Designing a minibinder against spermidine N(1)-acetyltransferase

The target is spermidine N(1)-acetyltransferase from Pseudomonadota, an enzyme that acetylates polyamines.

Target sequence: MQLTTERLTLRPILNTDWPLWLELHQQPDVMRFIGEITDEATLREKFNRGLSAGLGQWHKEDNTWLTLVIEETATATPIGLHGFLSMWAPFQQAELGFMLSPEFQGKGYAFEASKAVIDFALHECNYHKLIATVTQGNHASHHLLKKLGFELEGTLKHNFQINGEWVNDEKFGLLK

Starting binder, 78 residues: MPSNLDLEELAEVLRTGLSDDEIRALLRAGAIAIDEDPENNAMADFLPGYASEEELEADLEEFGDEIIEELREFAASR

Folding the sequences together gives this model.
Amino acid sequence: MQLTTERLTLRPILNTDWPLWLELHQQPDVMRFIGEITDEATLREKFNRGLSAGLGQWHKEDNTWLTLVIEETATATPIGLHGFLSMWAPFQQAELGFMLSPEFQGKGYAFEASKAVIDFALHECNYHKLIATVTQGNHASHHLLKKLGFELEGTLKHNFQINGEWVNDEKFGLLK
Amino acid sequence: MPSNLDLEELAEVLRTGLSDDEIRALLRAGAIAIDEDPENNAMADFLPGYASEEELEADLEEFGDEIIEELREFAASR
């Protein structure tokens, strides 16, 4: 499967995408609001789990990640990751997530890619609700989600820890 | 307006008492700086990035007041 936009192609992650995965997950600026940077063996394990789902074996009822690589269409350059965790059972929900390489931020790519993934999730997969979780203080992602039509539904205090610091999570929803 | 600020510099500029229009000018300058050097601009914490100036202006027209409030709260918290 493949999604296309004006400038982007989104495709399932492949084993050859390991360099992109590693680069993004070792970047402090990228991981600032996502989580602790873990060792390479742990990162490889998480990457491998996405390969199984992405090798044409992903199905929304499996309640697993659909992991996509974002490419600039004109150059075939991988610039980031997108996708969602399927929570098809029991209430047909999915939780979106994305990461962009720092040099490709600020160009509207996250918004453009997210519109394509949202359309796919709501209209092709038929999810009832999409969810996004944003660490409080990540104002760019907070605003991006509002632009995409998400509504802030609540803030969970001290819901997660990043580098030993408790953080609040903002929970956003988008209904079909 | 300085366009490539770290977080503490941004807070100091905001605390000088900028008007809403001055903050909008700062946002526009910030969007340009992010596009030129996204890794070294604190405004990247507040702006989602834009494919064109037209998208930036449409976003500021619709959501500018909310972004301004976020910036003012950020400055007050520092």

The site on the target includes R32, P102, E103, H139, A140, H143, L144, K146 and K147 in helices, plus a loop spanning Q105 to G108. All structures and binding outcomes here are computed, not measured. Substitutions are always in the binder, and each variant is built on and compared with the best design so far, initially the starting binder.

What is the expected binding outcome of E39Q/D59Q? Loop residue E39 rests on target P102, near the similarly charged D29, while D59 in helix 4 lies against target K147.

Result: Probably diminished binding. No reliable binding arrangement emerges. Losing negative charge may hurt at this lysine-rich site, but neither substitution can be blamed individually.

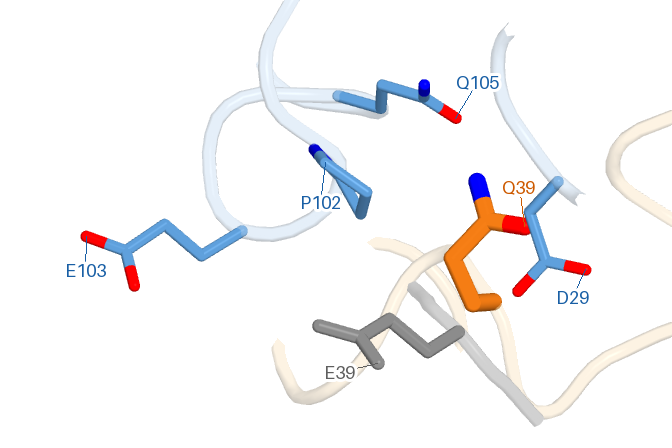
E39Q overlaid on the earlier pose, with the old side chain gray, the new one orange, and target D29, P102 and E103 blue. Throughout, dashed lines are the polar contacts of just the one model drawn; some don't hold up in repeat predictions, and the text doesn't count them.

Does Y50E make a stronger binder, a weaker binder, or no change? Loop residue Y50 forms a backbone-to-backbone hydrogen bond with target G106.

Result: A weaker binder is predicted, with no dependable placement. Glutamate has the same backbone groups, so the aromatic ring may help position this loop.

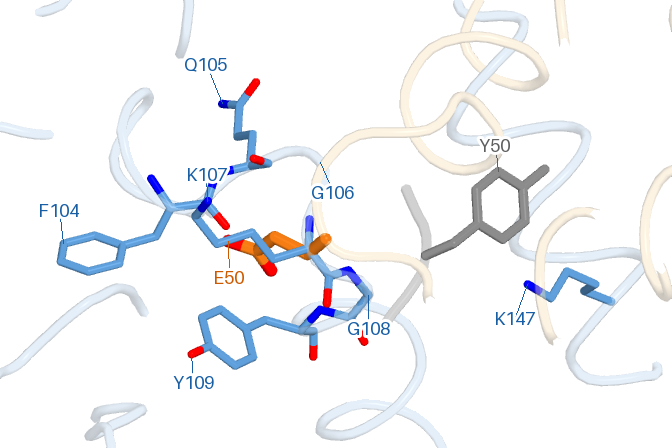
Y50E overlaid on the earlier pose near target Q105, G106 and K107.

Would you expect E39M/D45T to help the binder engage? E39 touches target P102. D45, in helix 3, forms a salt bridge with target R32 and backbone hydrogen bonds with H139 and A140.

Result: No, it is predicted to hinder engagement. The complex becomes uncertain. Branched threonine may suit the helix or target R32 poorly, though methionine could also contribute.

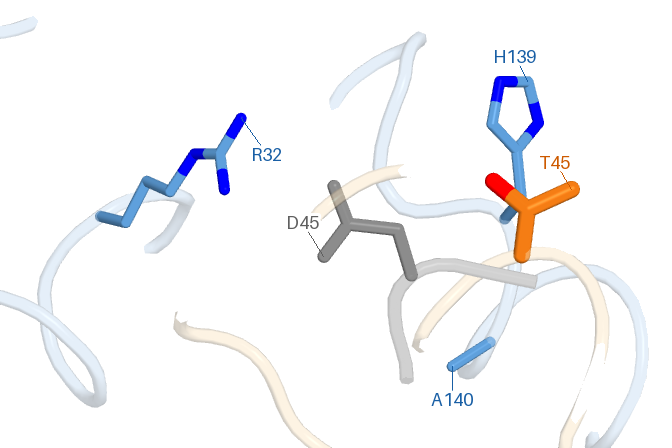
D45T beside target R32, H139 and A140.

Is the effect of F46L on affinity enhancing, neutral or detrimental? F46, in helix 3, sits against target H139.

Result: Detrimental, in the prediction. The binder finds no convincing position, perhaps because leucine lacks a flat ring to lay against histidine.

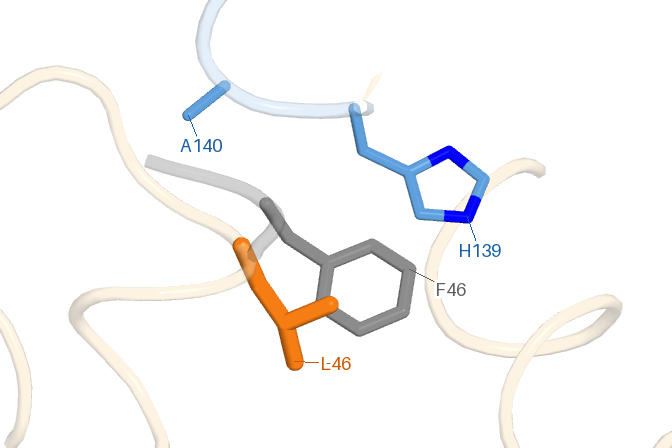
F46L beside target H139 and A140.

Does A51D affect binding? Loop residue A51 grazes target R7, K107 and G108.

Result: It seems to: predicted binding weakens. The pose is unresolved. Despite the positive charges nearby, there may be too little room or water for a carboxylate.

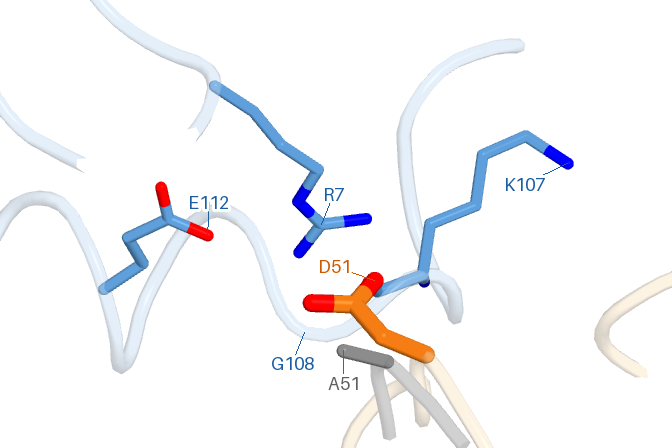
A51D overlaid on the earlier pose near target R7, K107, G108 and E112.

What outcome would you expect from D45F, which replaces the aspartate paired with target R32?

Result: Probably diminished binding, as no trustworthy complex is predicted. A bulky ring unable to accept arginine's hydrogen bonds is likely a poor match here.

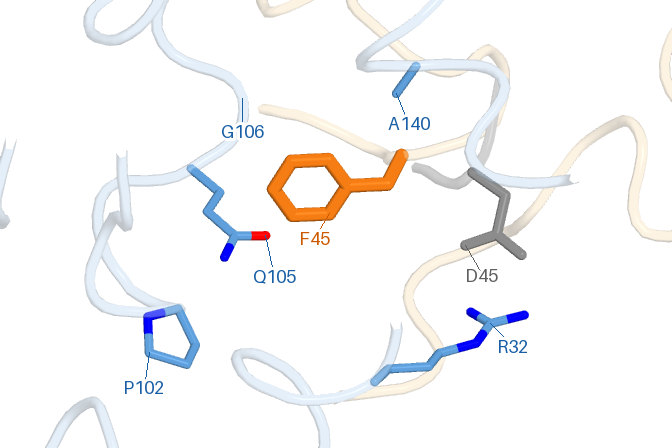
D45F overlaid on the earlier pose near target R32, Q105 and A140.

Where does F46W/D59G belong: stronger binder, weaker binder, or no change? F46 contacts target H139, and D59 contacts target K147.

Result: A weaker binder is expected, and its placement is unclear. Tryptophan may be too large, or glycine may loosen helix 4; the pair does not separate these effects.

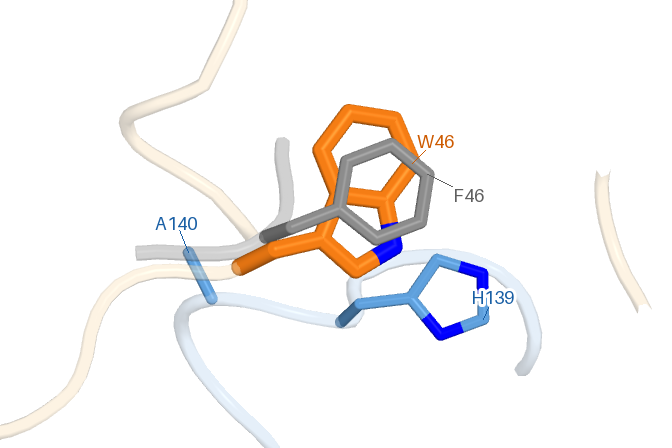
F46W overlaid on the earlier pose near target H139 and A140.

Should F46V help engagement? It puts a small, branched side chain where the ring meets target H139.

Result: No, it is expected to hinder engagement. No clear pose forms. Like leucine, valine is hydrophobic, which suggests that shape also matters here.

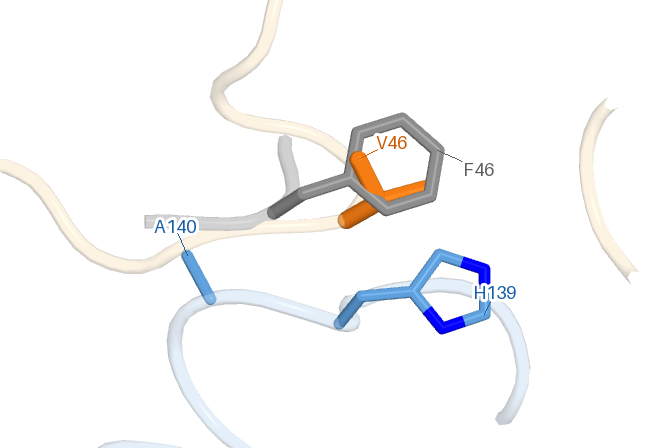
F46V overlaid on the earlier pose near target H139 and A140.

How would you classify D45R/F46Y: enhancing, neutral or detrimental? These neighbors contact target R32, H139 and A140.

Result: Detrimental to predicted affinity. The binding arrangement is doubtful. Arginine may repel target R32, so tyrosine cannot be judged separately.

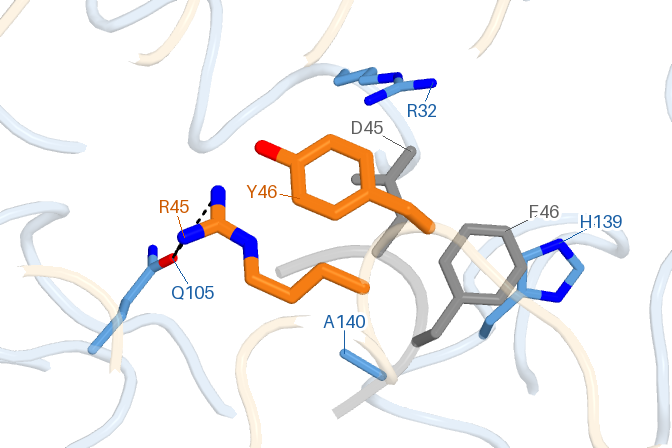
D45R/F46Y beside target R32, H139 and A140.

Does D35M/E55D affect binding? D35, in helix 2, holds target K107 through a salt bridge and a backbone hydrogen bond. E55, in helix 4, has no consistent target contact.

Result: It seems to: predicted binding improves, and both substitutions carry forward. M35 keeps the backbone bond but loses the salt bridge, while D55 gains a salt bridge with target K147. The shorter acid may place its charge better, although either substitution could be responsible.

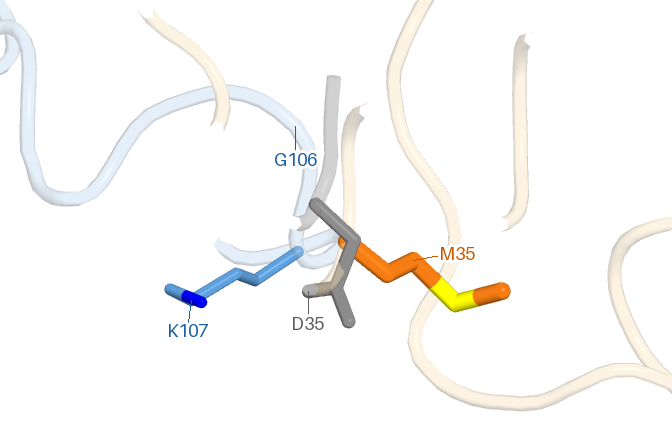
D35M beside target G106 and K107.

What is the expected outcome of L27V/E70D? L27, in helix 2, makes no lasting target contact, and E70, in helix 4, only brushes target H139 and H142.

Result: Improved binding is predicted, making this the best design so far. V27 stays off the interface, while D70 rests on target H139 and hydrogen-bonds to H143. This may outweigh the contacts that binder P38 and E39 lose with target Q105 and P102, though an indirect role for V27 remains possible.

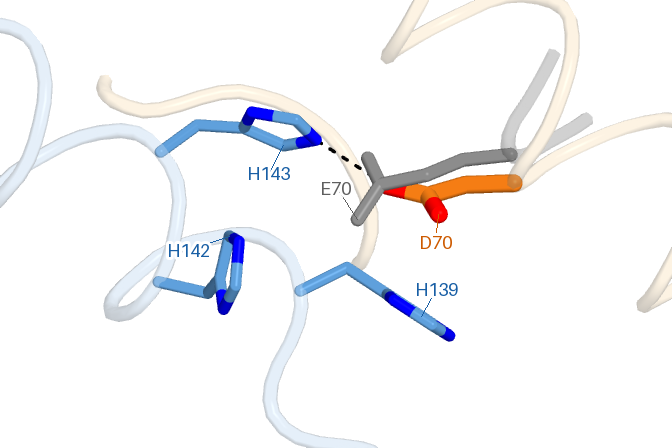
E70D beside target H139, H142 and H143.

Does I34A/I67L give a stronger binder, a weaker binder, or no change? I34, in helix 2, lies against target G106, and I67, in helix 4, against target H143.

Result: A much weaker binder is predicted, without a credible pose. Alanine removes bulk and leucine redistributes it, so either might spoil a close fit.

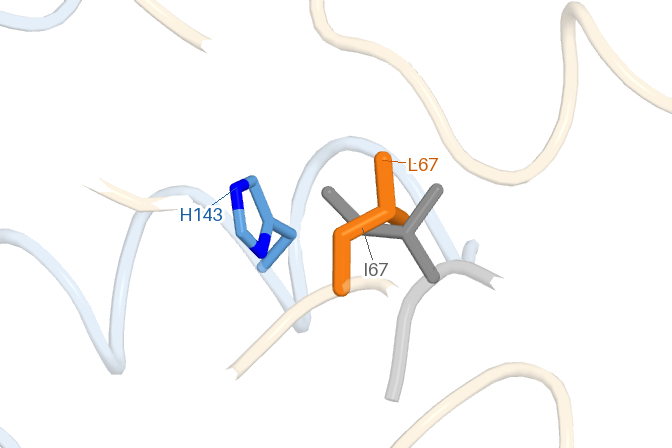
I67L beside target H143.

Would you expect I67S alone to help? It replaces the isoleucine touching target H143 with a small polar residue.

Result: No, it is predicted to hinder engagement severely. The binder cannot be placed reliably, suggesting that target H143 needs a substantial nonpolar surface opposite it.

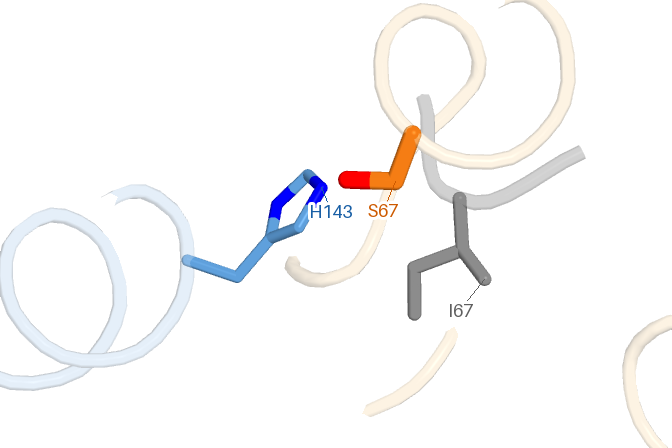
I67S overlaid on the earlier pose near target H143.

Is D45N enhancing, neutral or detrimental? At this stage D45 has its salt bridge with target R32 and a backbone hydrogen bond with A140.

Result: Enhancing for predicted affinity, so N45 is kept. It hydrogen-bonds to target R32 and retains the backbone bond. Elsewhere, binder P38 regains target Q105, and binder E39 settles against target P102 and E103. Aspartate's shape and hydrogen bonding apparently matter more than its charge.

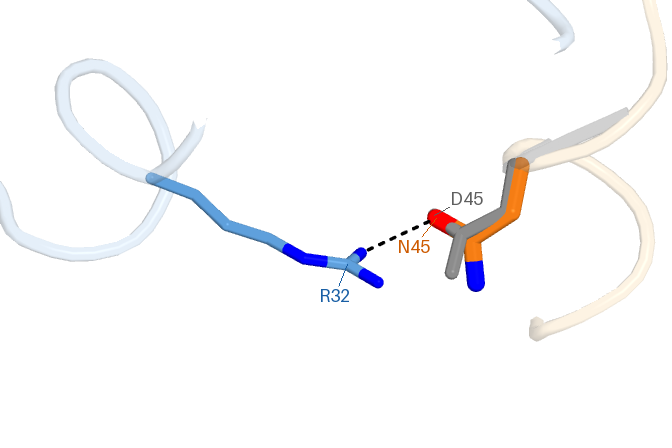
D45N beside target R32.

Does N45F/D59S affect binding? N45 bonds to target R32 and A140, while D59 now hydrogen-bonds to target H143 and leans on K147.

Result: It seems to: predicted binding weakens sharply, leaving no well-defined complex. This agrees with D45F, although serine may also be too short to preserve the contacts of D59.

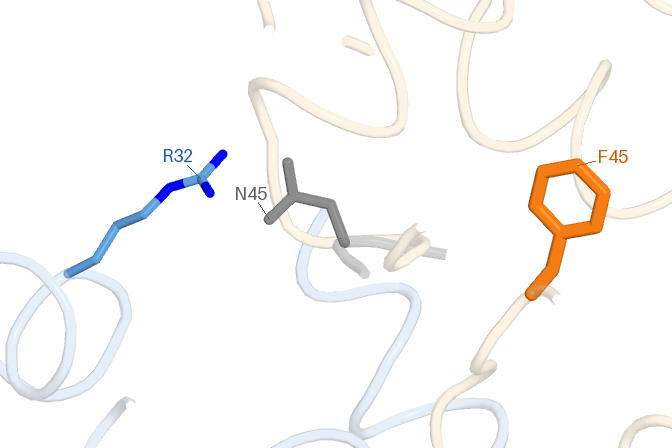
N45F overlaid on the earlier pose near target R32.

Which bin fits F63W/E66K: stronger binder, weaker binder, or no change? In helix 4, F63 nestles against target H143, K146 and K147, and E66 forms a salt bridge with target K146.

Result: A much weaker binder, as modelled. W63 keeps target H143 and K146 but loses K147, and K66 merely skims target H142. Binder P38 and E39 also lose contacts, though D59 gains a salt bridge with target K147. Reversing the charge opposite target K146 is a plausible cause, but the larger ring may share the blame.

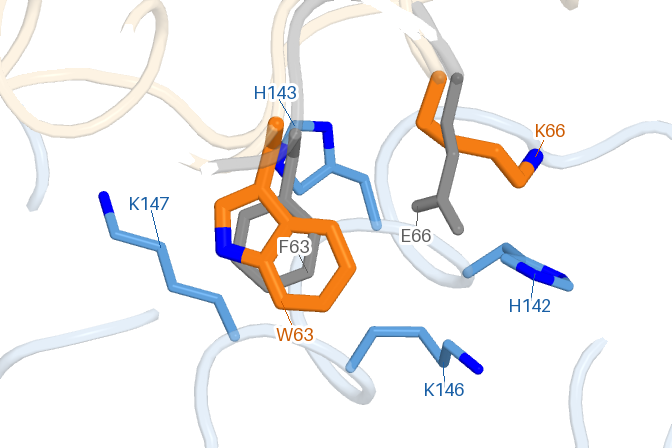
F63W/E66K beside target H142, H143, K146 and K147.

Would P38N/E39F help the binder engage? Loop residue P38 touches target E103, Q105 and K107. E39 touches target P102 and the similarly charged E103.

Result: No, it is predicted to hinder engagement. N38 makes no stable contact, and F39 retains only target E103. Binder D37 gains a salt bridge with target K107, but binder M35 loses its backbone bond there. Proline's rigidity may organize this stretch, though its effect is not isolated.

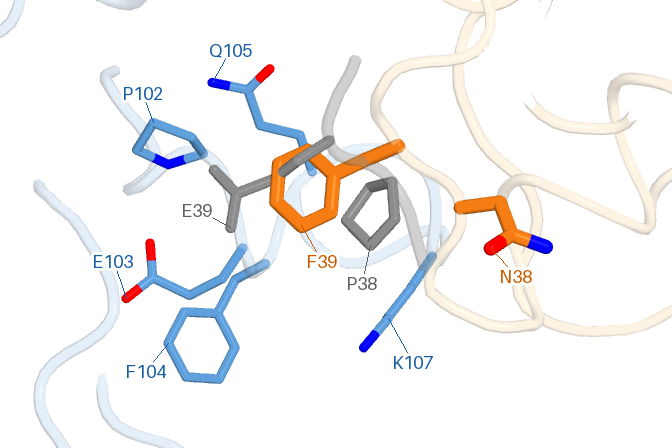
P38N/E39F beside target P102, E103, Q105 and K107.

Would you class L47F/A51L as enhancing, neutral or detrimental? Both loop residues make only glancing contact, L47 with target A140 and A51 with target R7, K107 and G108.

Result: Strongly detrimental to predicted affinity, with no secure pose. Such light contacts do little to explain the loss. Crowding is possible, and at position 51 it would also fit A51D.

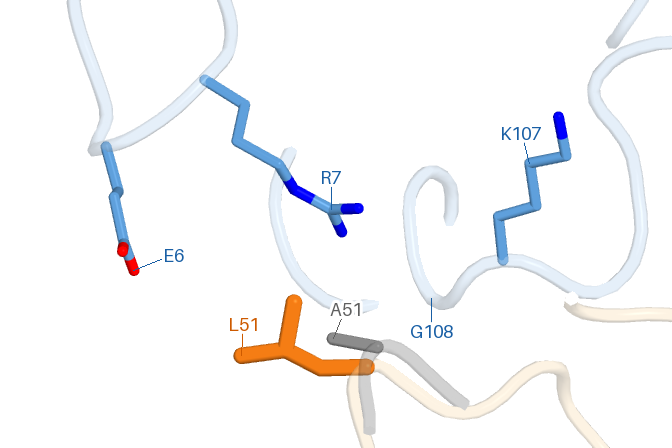
A51L beside target E6, R7, K107 and G108.

The best design overall carries L27V/D35M/D45N/E55D/E70D. It is predicted to bind far better than the start, with a confidently modelled interface.

Final sequence: MPSNLDLEELAEVLRTGLSDDEIRALVRAGAIAIMEDPENNAMANFLPGYASEEDLEADLEEFGDEIIEDLREFAASR

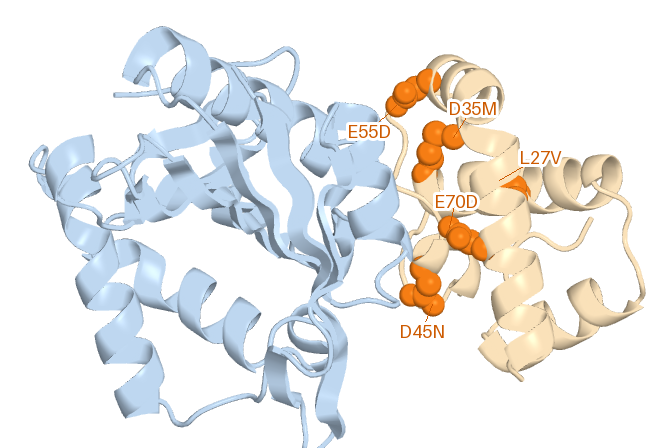
The final complex, with the target pale blue, the binder pale orange, and side chains that differ from the start as orange spheres.

What does this target want from a binder? Along target H139 to K147, the predictions favor hydrophobic packing bordered by acids. Binder F46 meets target H139, binder P48 meets target H143 and L144, and binder F63 and I67 cover target H143. Around them, binder D55 and E66 pair with target K147 and K146, while the short acids D59 and D70 reach the target's histidines.

Opposite target R32, the predictions favor a compact hydrogen-bond acceptor at position 45, with asparagine the best of those tried. Along target P102 to K107, they favor packing from binder I34, P38 and E39, supported by backbone hydrogen bonds from M35 and Y50.

Single substitutions argue against phenylalanine at 45, leucine or valine at 46, glutamate at 50, aspartate at 51 and serine at 67. Paired substitutions suggest, less firmly, avoiding positive charge opposite target R32 or K146, added bulk at binder positions 47, 51 and 63, and the loss of binder I34, P38 or D59.